User: What surface of bacterial serine acetyltransferase does this 79-residue minibinder cover?

Target: MDKKSKCFNRLRLKSKQSGIYRKLFALYSWLLGYDIKYYTQIGDNFEIFHGARGTVINPNTIIGNNVSVRQNTTIGAKGFLDSEKCPCIEDNVTIGPNICIIGDITIGHDSVIGAGAVVVKDVPPYSVVAGNPARVIRSLKS

Starting binder: SKREEYADSMAELIEALLDKLEGEDEEDAYMPHAVAAYIVGDEDGDFDEEDFEKAEEYIEENFPDALFFVKALKKLRKQ

Backbone model:
Amino acid sequence: MDKKSKCFNRLRLKSKQSGIYRKLFALYSWLLGYDIKYYTQIGDNFEIFHGARGTVINPNTIIGNNVSVRQNTTIGAKGFLDSEKCPCIEDNVTIGPNICIIGDITIGHDSVIGAGAVVVKDVPPYSVVAGNPARVIRSLKS
Amino acid sequence: SKREEYADSMAELIEALLDKLEGEDEEDAYMPHAVAAYIVGDEDGDFDEEDFEKAEEYIEENFPDALFFVKALKKLRKQ
Repeated sequence: MDKKSKCFNRLRLKSKQSGIYRKLFALYSWLLGYDIKYYTQIGDNFEIFHGARGTVINPNTIIGNNVSVRQNTTIGAKGFLDSEKCPCIEDNVTIGPNICIIGDITIGHDSVIGAGAVVVKDVPPYSVVAGNPARVIRSLKS
Repeated sequence: SKREEYADSMAELIEALLDKLEGEDEEDAYMPHAVAAYIVGDEDGDFDEEDFEKAEEYIEENFPDALFFVKALKKLRKQ
């Protein structure tokens, strides 16, 4: 795991216990250029590639273990409606750059979201999706 | 740019502080906490002026470009 992902994860854990580290987390987010809150429900071994620069994750999103995210990605609610309409990202999902994952949808475990995808429907496990709107283009199960 | 250099140095300072905390018992990691408080403020008054002088010296010696950023943050807090 690279240095920025380690710092992100450690700061997030410290922020749950300390106001000083909450402020440091906020400062770090501003320096790197991501919009991900310390209190967002995120599992173990979360990775932010390229410092997740330009990535915005609505704090009501639920993210499992071993998920990775890259730059310029938006994960959030549909429109300006209630926060309960945010995505659920299951374990071992790889999220590419320049994508949108929007709405009350589930991204199934062990799936890959290809660069530039606009995901507005559930993604089955073990799937590669791409395009706008995103479609399953390959199954990872053999 | 000069602003990117300052921001990069500041991010590296934060990364270094969190790296030190991983390798030590939190109770024994007094200096990283003092540096953190120097950067973002010490609302509870847990650290004295000598602690902050050492924190500034640490930043100046190891992350000199970040020191300008830290001093700017302190001015914004209007201490």

Model: A mostly helical patch, where the target's hydrophobic L11, Y21, L24, Y28 and L31 lie alongside positively charged K3, K4, R10 and K23. The binder meets it mainly with helices 1, 2 and 4. All structures and binding outcomes here are computed, not measured.

User: Would one anticipate a drop in predicted binding from the binder swaps E15M in helix 1 and H33D in helix 2?

Model: No, better binding is predicted. Position 15 gives up a salt bridge to target K4 and a hydrogen bond to Y28, while methionine lies against target K6, C7 and R10. Aspartate keeps the hydrogen bond to target Y21. Neither swap can be credited alone, and both carry forward in the best design so far.

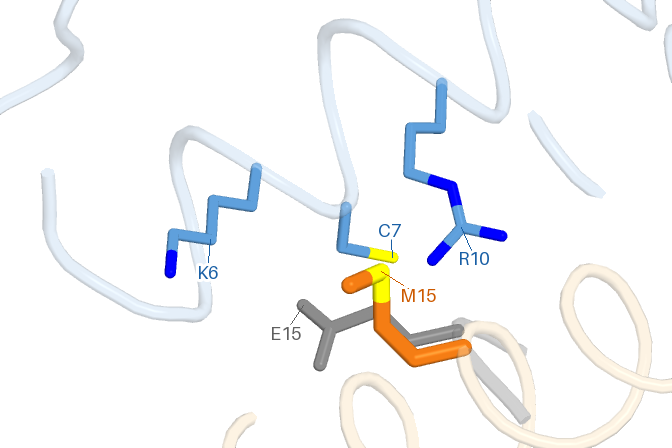
E15M near target K6, C7 and R10, with the old binder overlaid on the new pose, old side chain gray, new orange and target blue. Each close-up shows one of several predicted models, with close polar atoms joined by dashes; the discussion ignores those that don't recur across predictions.

User: Would D33Y with A37V likely compromise the binder's hold?

Model: Yes, likely severely. Tyrosine touches target I20 but forfeits the hydrogen bond to Y21, a plausible cause. Binder position 37 only grazes I20 either way.

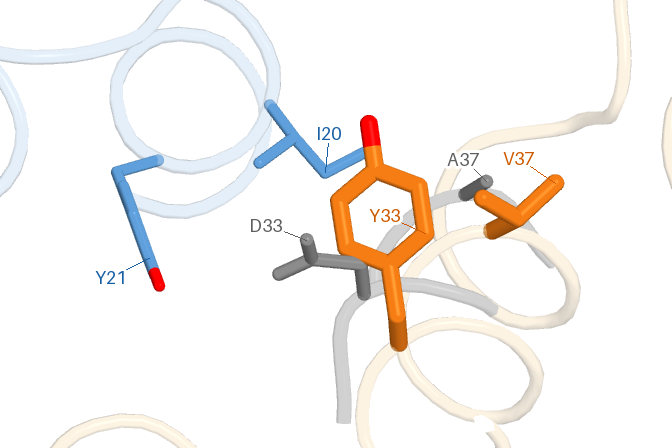
D33Y and A37V beside target I20 and Y21.

User: Is the Y6G, D33M mutant a poorer binder than the best design so far?

Model: Yes, it is predicted to be much poorer. Methionine also trades the bond to target Y21 for contact with I20, and glycine removes a faint touch on target L31. Hydrophobic contact seems a poor substitute for that bond.

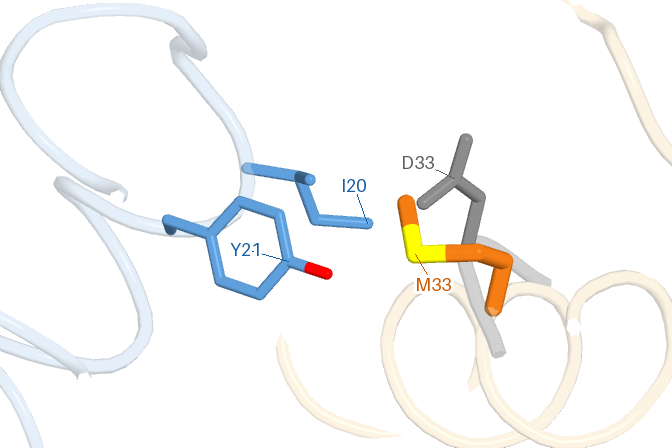
D33M beside target I20 and Y21.

User: In the model, do E12A, M15K, L18V and A36F tighten or loosen the complex?

Model: They loosen the modelled complex greatly. Alanine loses the salt bridge to target K3, and the new lysine sits against that same positive residue, probably unfavorably. Valine leaves target K14 and phenylalanine reaches L24, but the whole pose shifts, blurring individual effects.

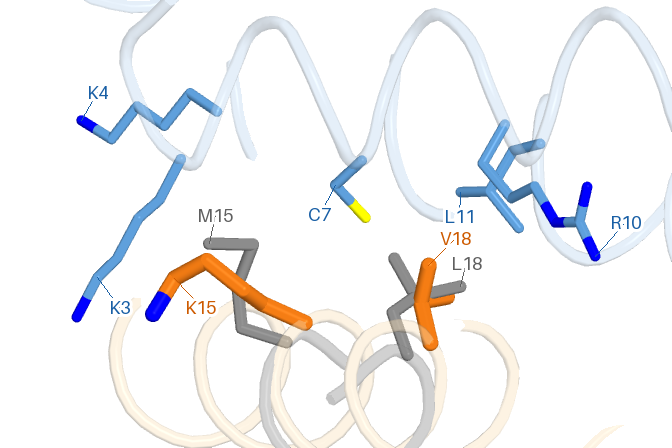
L18V and M15K near target K3, C7, R10 and L11, with the old binder overlaid on the new pose.

User: Should one expect A11F, I14L, L18W and F69I to weaken binding?

Model: Yes, far weaker binding is predicted. Binder positions 14 and 18 both lose target L11, and position 69 in helix 4 leaves target W30 and L31, although the new phenylalanine reaches L32. All four remain hydrophobic, suggesting that shape matters.

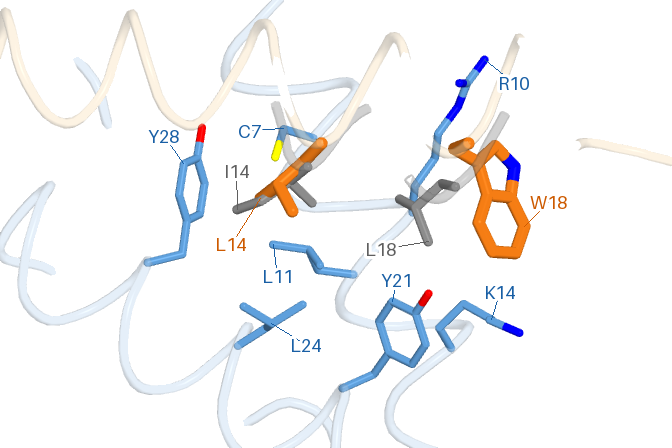
L18W and I14L among target C7, R10, L11, K14, L24 and Y28.

User: Would the hold likely suffer with M15D, L18E, L21M and F69L?

Model: Yes, probably a great deal. The acids form salt bridges with target K3 and R10, but the binder's packing at positions 15, 18 and 69 dwindles. Charge pairing apparently cannot make up for it.

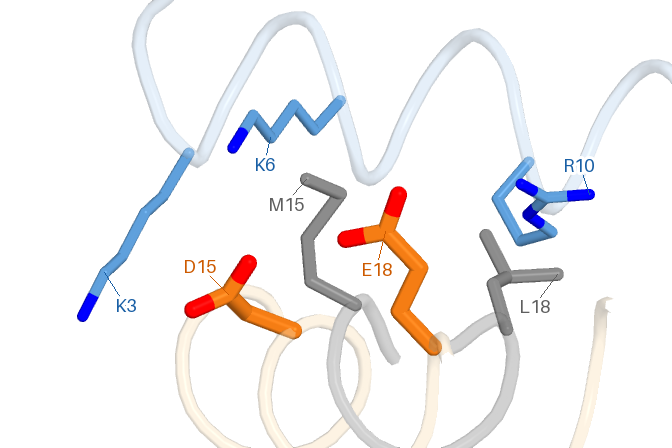
L18E and M15D near target K3, K6 and R10, with the old binder overlaid on the new pose.

User: Do E12D and L18I make a poorer binder?

Model: No, an equivalent one is predicted. The shorter acid still pairs with target K3, and isoleucine retains target R10 and L11 while losing K14. The chemistry is largely preserved, and neither swap is carried forward.

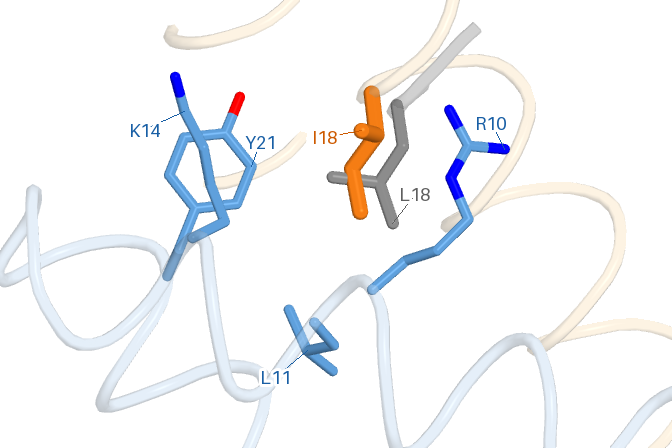
L18I beside target R10, L11, K14 and Y21.

User: Is the computed complex tighter or looser with Y6L, E12M, L21V and E22D?

Model: Neither; computed binding is about unchanged. Leucine gains contact with target L31, and aspartate keeps the bridge to R10. Methionine loses the charge pairing with target K3, and valine loses Y21. These losses may be minor or offset. The best design so far stays.

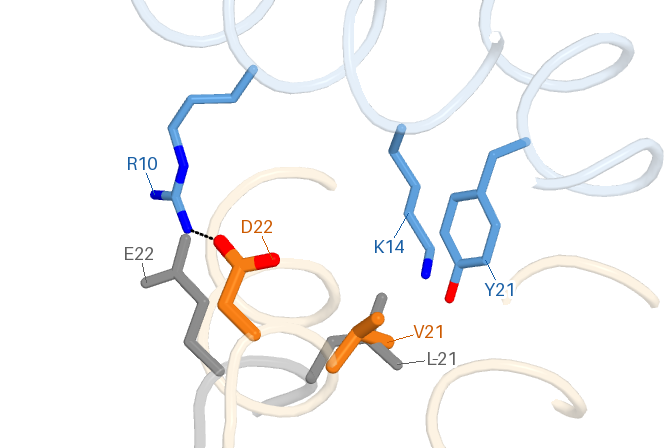
L21V and E22D beside target R10, K14 and Y21.

User: Would one anticipate the A11Q, E12Q, A36F, A37V mutant binding less well?

Model: Yes, it is expected to bind less well. Binder Q11 gains a hydrogen bond to target Y28, and the helix 2 swaps add packing. However, the bridges to target K3 and K4 vanish, and binder I14 loses target L24 and Y28. The larger side chains may displace helix 1.

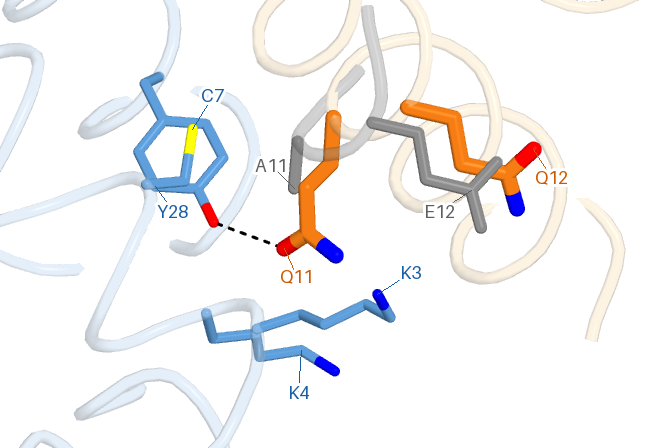
A11Q and E12Q beside target K3, K4, C7 and Y28.

User: Are D8K and D33E likely to compromise the hold?

Model: Yes, that is likely. Glutamate preserves the hydrogen bond to target Y21, so suspicion falls on the charge reversal at binder position 8, which removes the salt bridge to target K4.

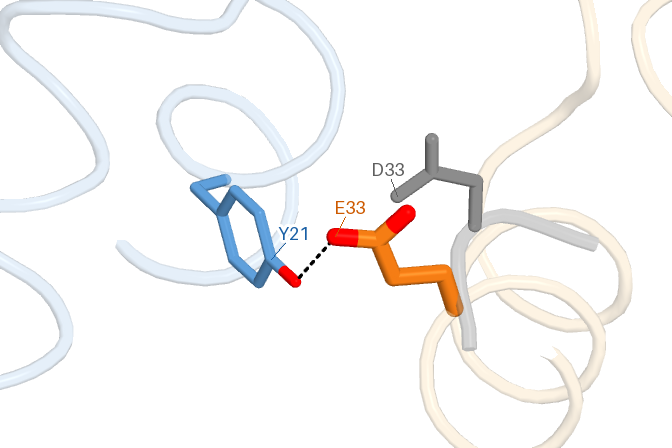
D33E beside target Y21.

User: Is the Y30R, P32A, A36V, F68E mutant a poorer binder?

Model: No, it is predicted to be a better one. Where binder A36 meets only target Y21, valine nestles against I20, Y21 and L24, plausibly filling a hydrophobic hollow. Position 32 loses its backbone hydrogen bond to Y21, and positions 30 and 68 have no lasting target contact before or after. No swap is isolated, and all four join the best design so far.

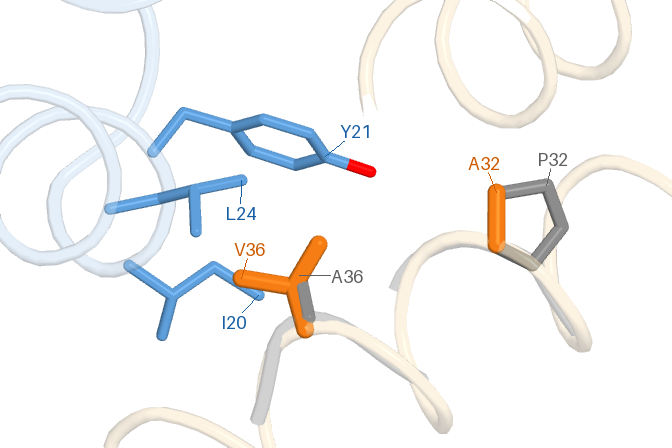
A36V and P32A beside target I20, Y21 and L24.

User: Do L18V and E22Q tighten or loosen that modelled complex?

Model: They loosen it in the model. The smaller valine no longer reaches target L11 or K14, and neutral glutamine cannot keep the salt bridge to target R10.

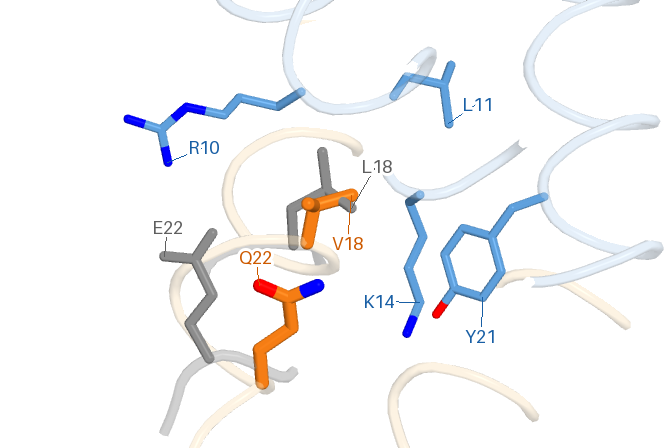
L18V and E22Q beside target R10, L11, K14 and Y21.

User: Is the E22Y, D33V mutant expected to bind less well?

Model: Yes, weaker binding is predicted. The salt bridge to target R10 and the hydrogen bond to Y21 both give way to glancing contacts. Tyrosine lacks the charge for one, and valine the polar group for the other.

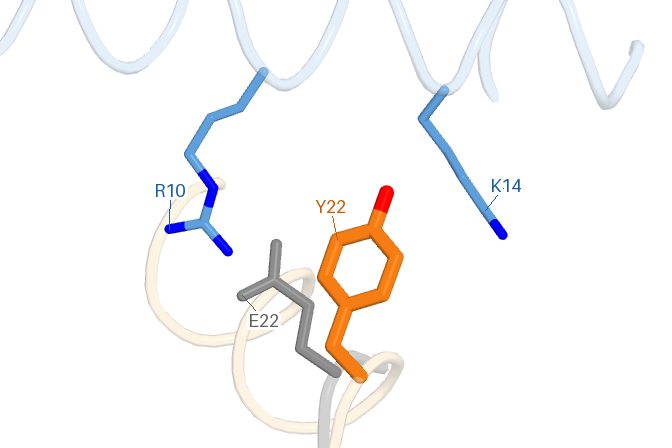
E22Y beside target R10 and K14.

User: Would M15R with F69Y likely undermine the hold?

Model: Yes, likely by a wide margin. Arginine abandons methionine's packing and approaches target K3, where like charges may repel. Tyrosine keeps target L31 but loses L27 and W30, so its hydroxyl may suit this greasy patch poorly.

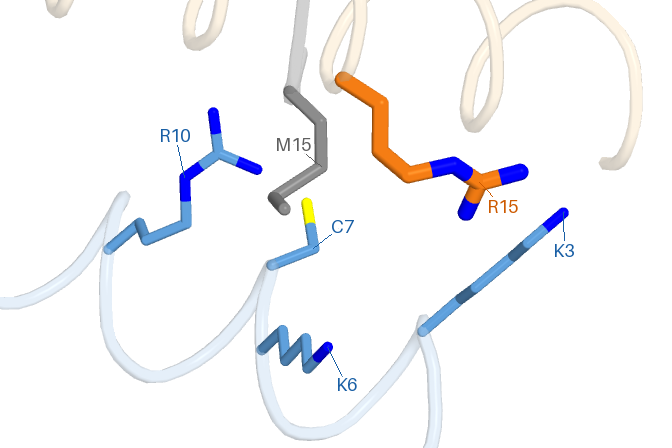
M15R beside target K3, K6, C7 and R10.

User: Do A7Y, M10N, E12A and L21F give a poorer binder?

Model: Yes, a far poorer one is predicted. Tyrosine gains a hydrogen bond to target R53, but binder R3 loses its bond to the backbone of target L31. Polar asparagine now faces that leucine, alanine drops the bridge to target K3, and phenylalanine loses Y21. Any of these could contribute.

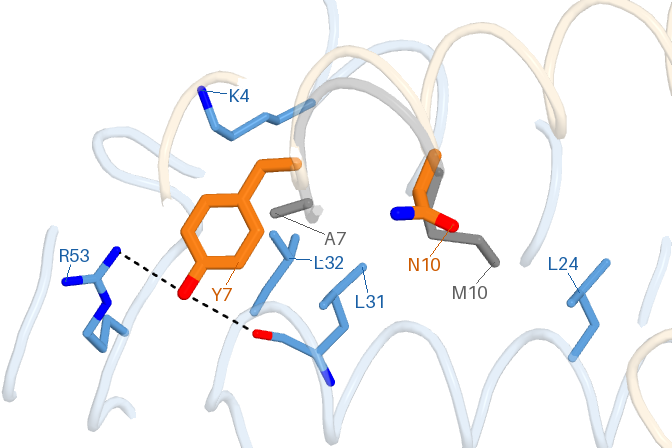
A7Y and M10N near target L31, L32 and R53.

User: In the model, do L18A and F69L tighten or loosen things?

Model: They loosen the modelled complex sharply. Alanine retains only target R10, losing L11, K14 and Y21, while leucine retains only target L31. Trimming both side chains appears to strip two separate hydrophobic anchors.

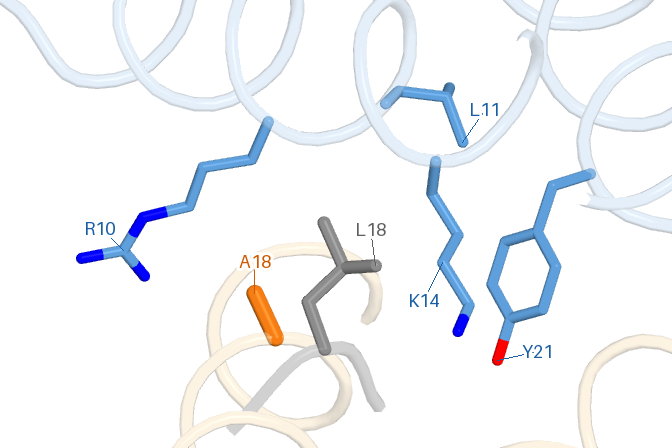
L18A beside target R10, L11, K14 and Y21.

User: Should one anticipate a drop in binding from I14L with the loop swap E43W?

Model: Yes, a drop is expected. Leucine, branched differently from isoleucine, again misses target L11. Tryptophan exchanges the bridge to target K23 for contact with I20. Binder D42 takes over that bridge, so lost packing may matter more.

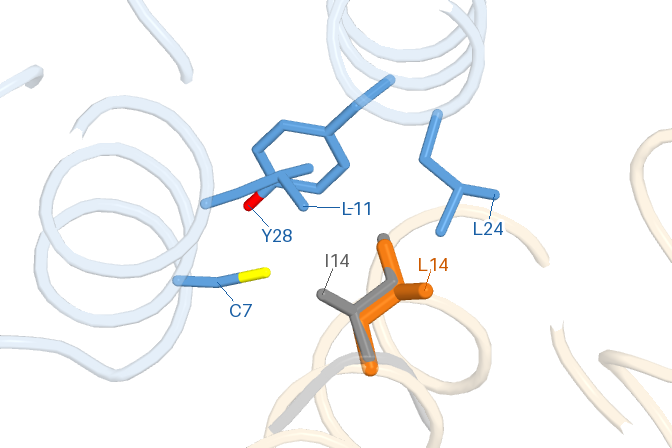
I14L among target C7, L11, L24 and Y28.

User: Would Y6F, M15D, E22D and D33H likely compromise the grip?

Model: Yes, probably severely. Both aspartates pair with target R10 and phenylalanine rests on L31, but methionine's packing and the hydrogen bond to target Y21 disappear. Histidine makes that bond in the starting design, so its behavior seems to depend on its surroundings.

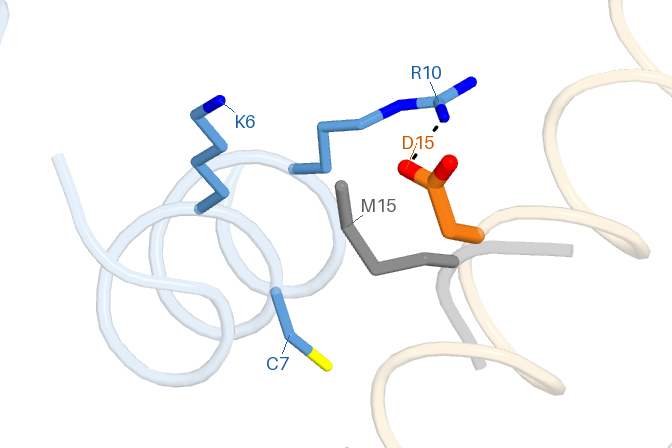
M15D beside target K6, C7 and R10.

User: Is the R3M, A32L mutant a poorer binder?

Model: Yes, it is predicted to be poorer. Methionine removes a like charge near target R53, but also the hydrogen bond to the backbone of target L31, which may be worth more. Position 32 still only brushes target Y21.

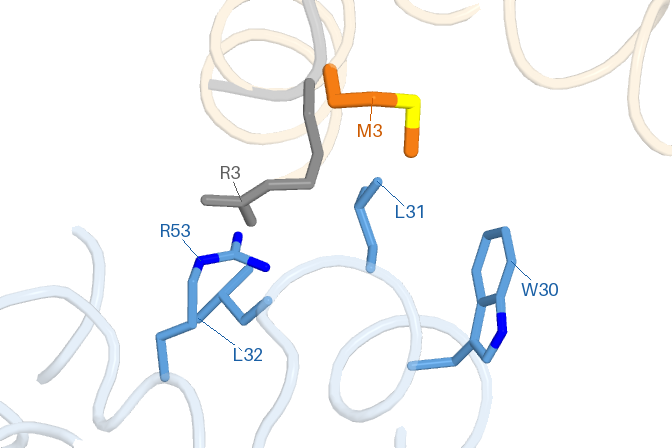
R3M beside target W30, L31, L32 and R53.

User: Which design comes out best overall?

Model: The one carrying E15M, Y30R, P32A, H33D, A36V and F68E. It is predicted to bind far better than the start, with a confidently modelled interface.

Final binder: SKREEYADSMAELIMALLDKLEGEDEEDARMADAVVAYIVGDEDGDFDEEDFEKAEEYIEENFPDALEFVKALKKLRKQ

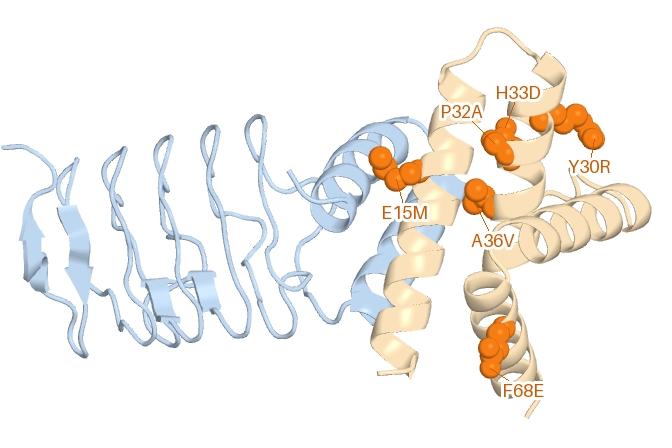
The whole final complex, target pale blue and binder pale orange, with side chains that differ from the start as orange spheres.

User: What does this target want from a binder?

Model: The predictions favor a closely fitted hydrophobic center, though each position's role is inferred from combined swaps. In helix 1, that means binder I14 against target L11, L24 and Y28, methionine at 15 along target C7 and R10, and leucine or isoleucine at 18. Elsewhere, they favor valine at 36 against target I20, Y21 and L24, and phenylalanine at 69 over target L27, W30 and L31.

Around that center, they favor acids at binder positions 8 and 22 facing target K4 and R10, aspartate at 33 bonding to target Y21, and arginine at 3 reaching the target's backbone. The acid at binder position 12 appears more negotiable. They argue against charges at binder positions 15 or 18, shrinking or greatly enlarging 18, bulk at 11, phenylalanine at 36, hydrophobic residues at 33, and replacing I14 or F69.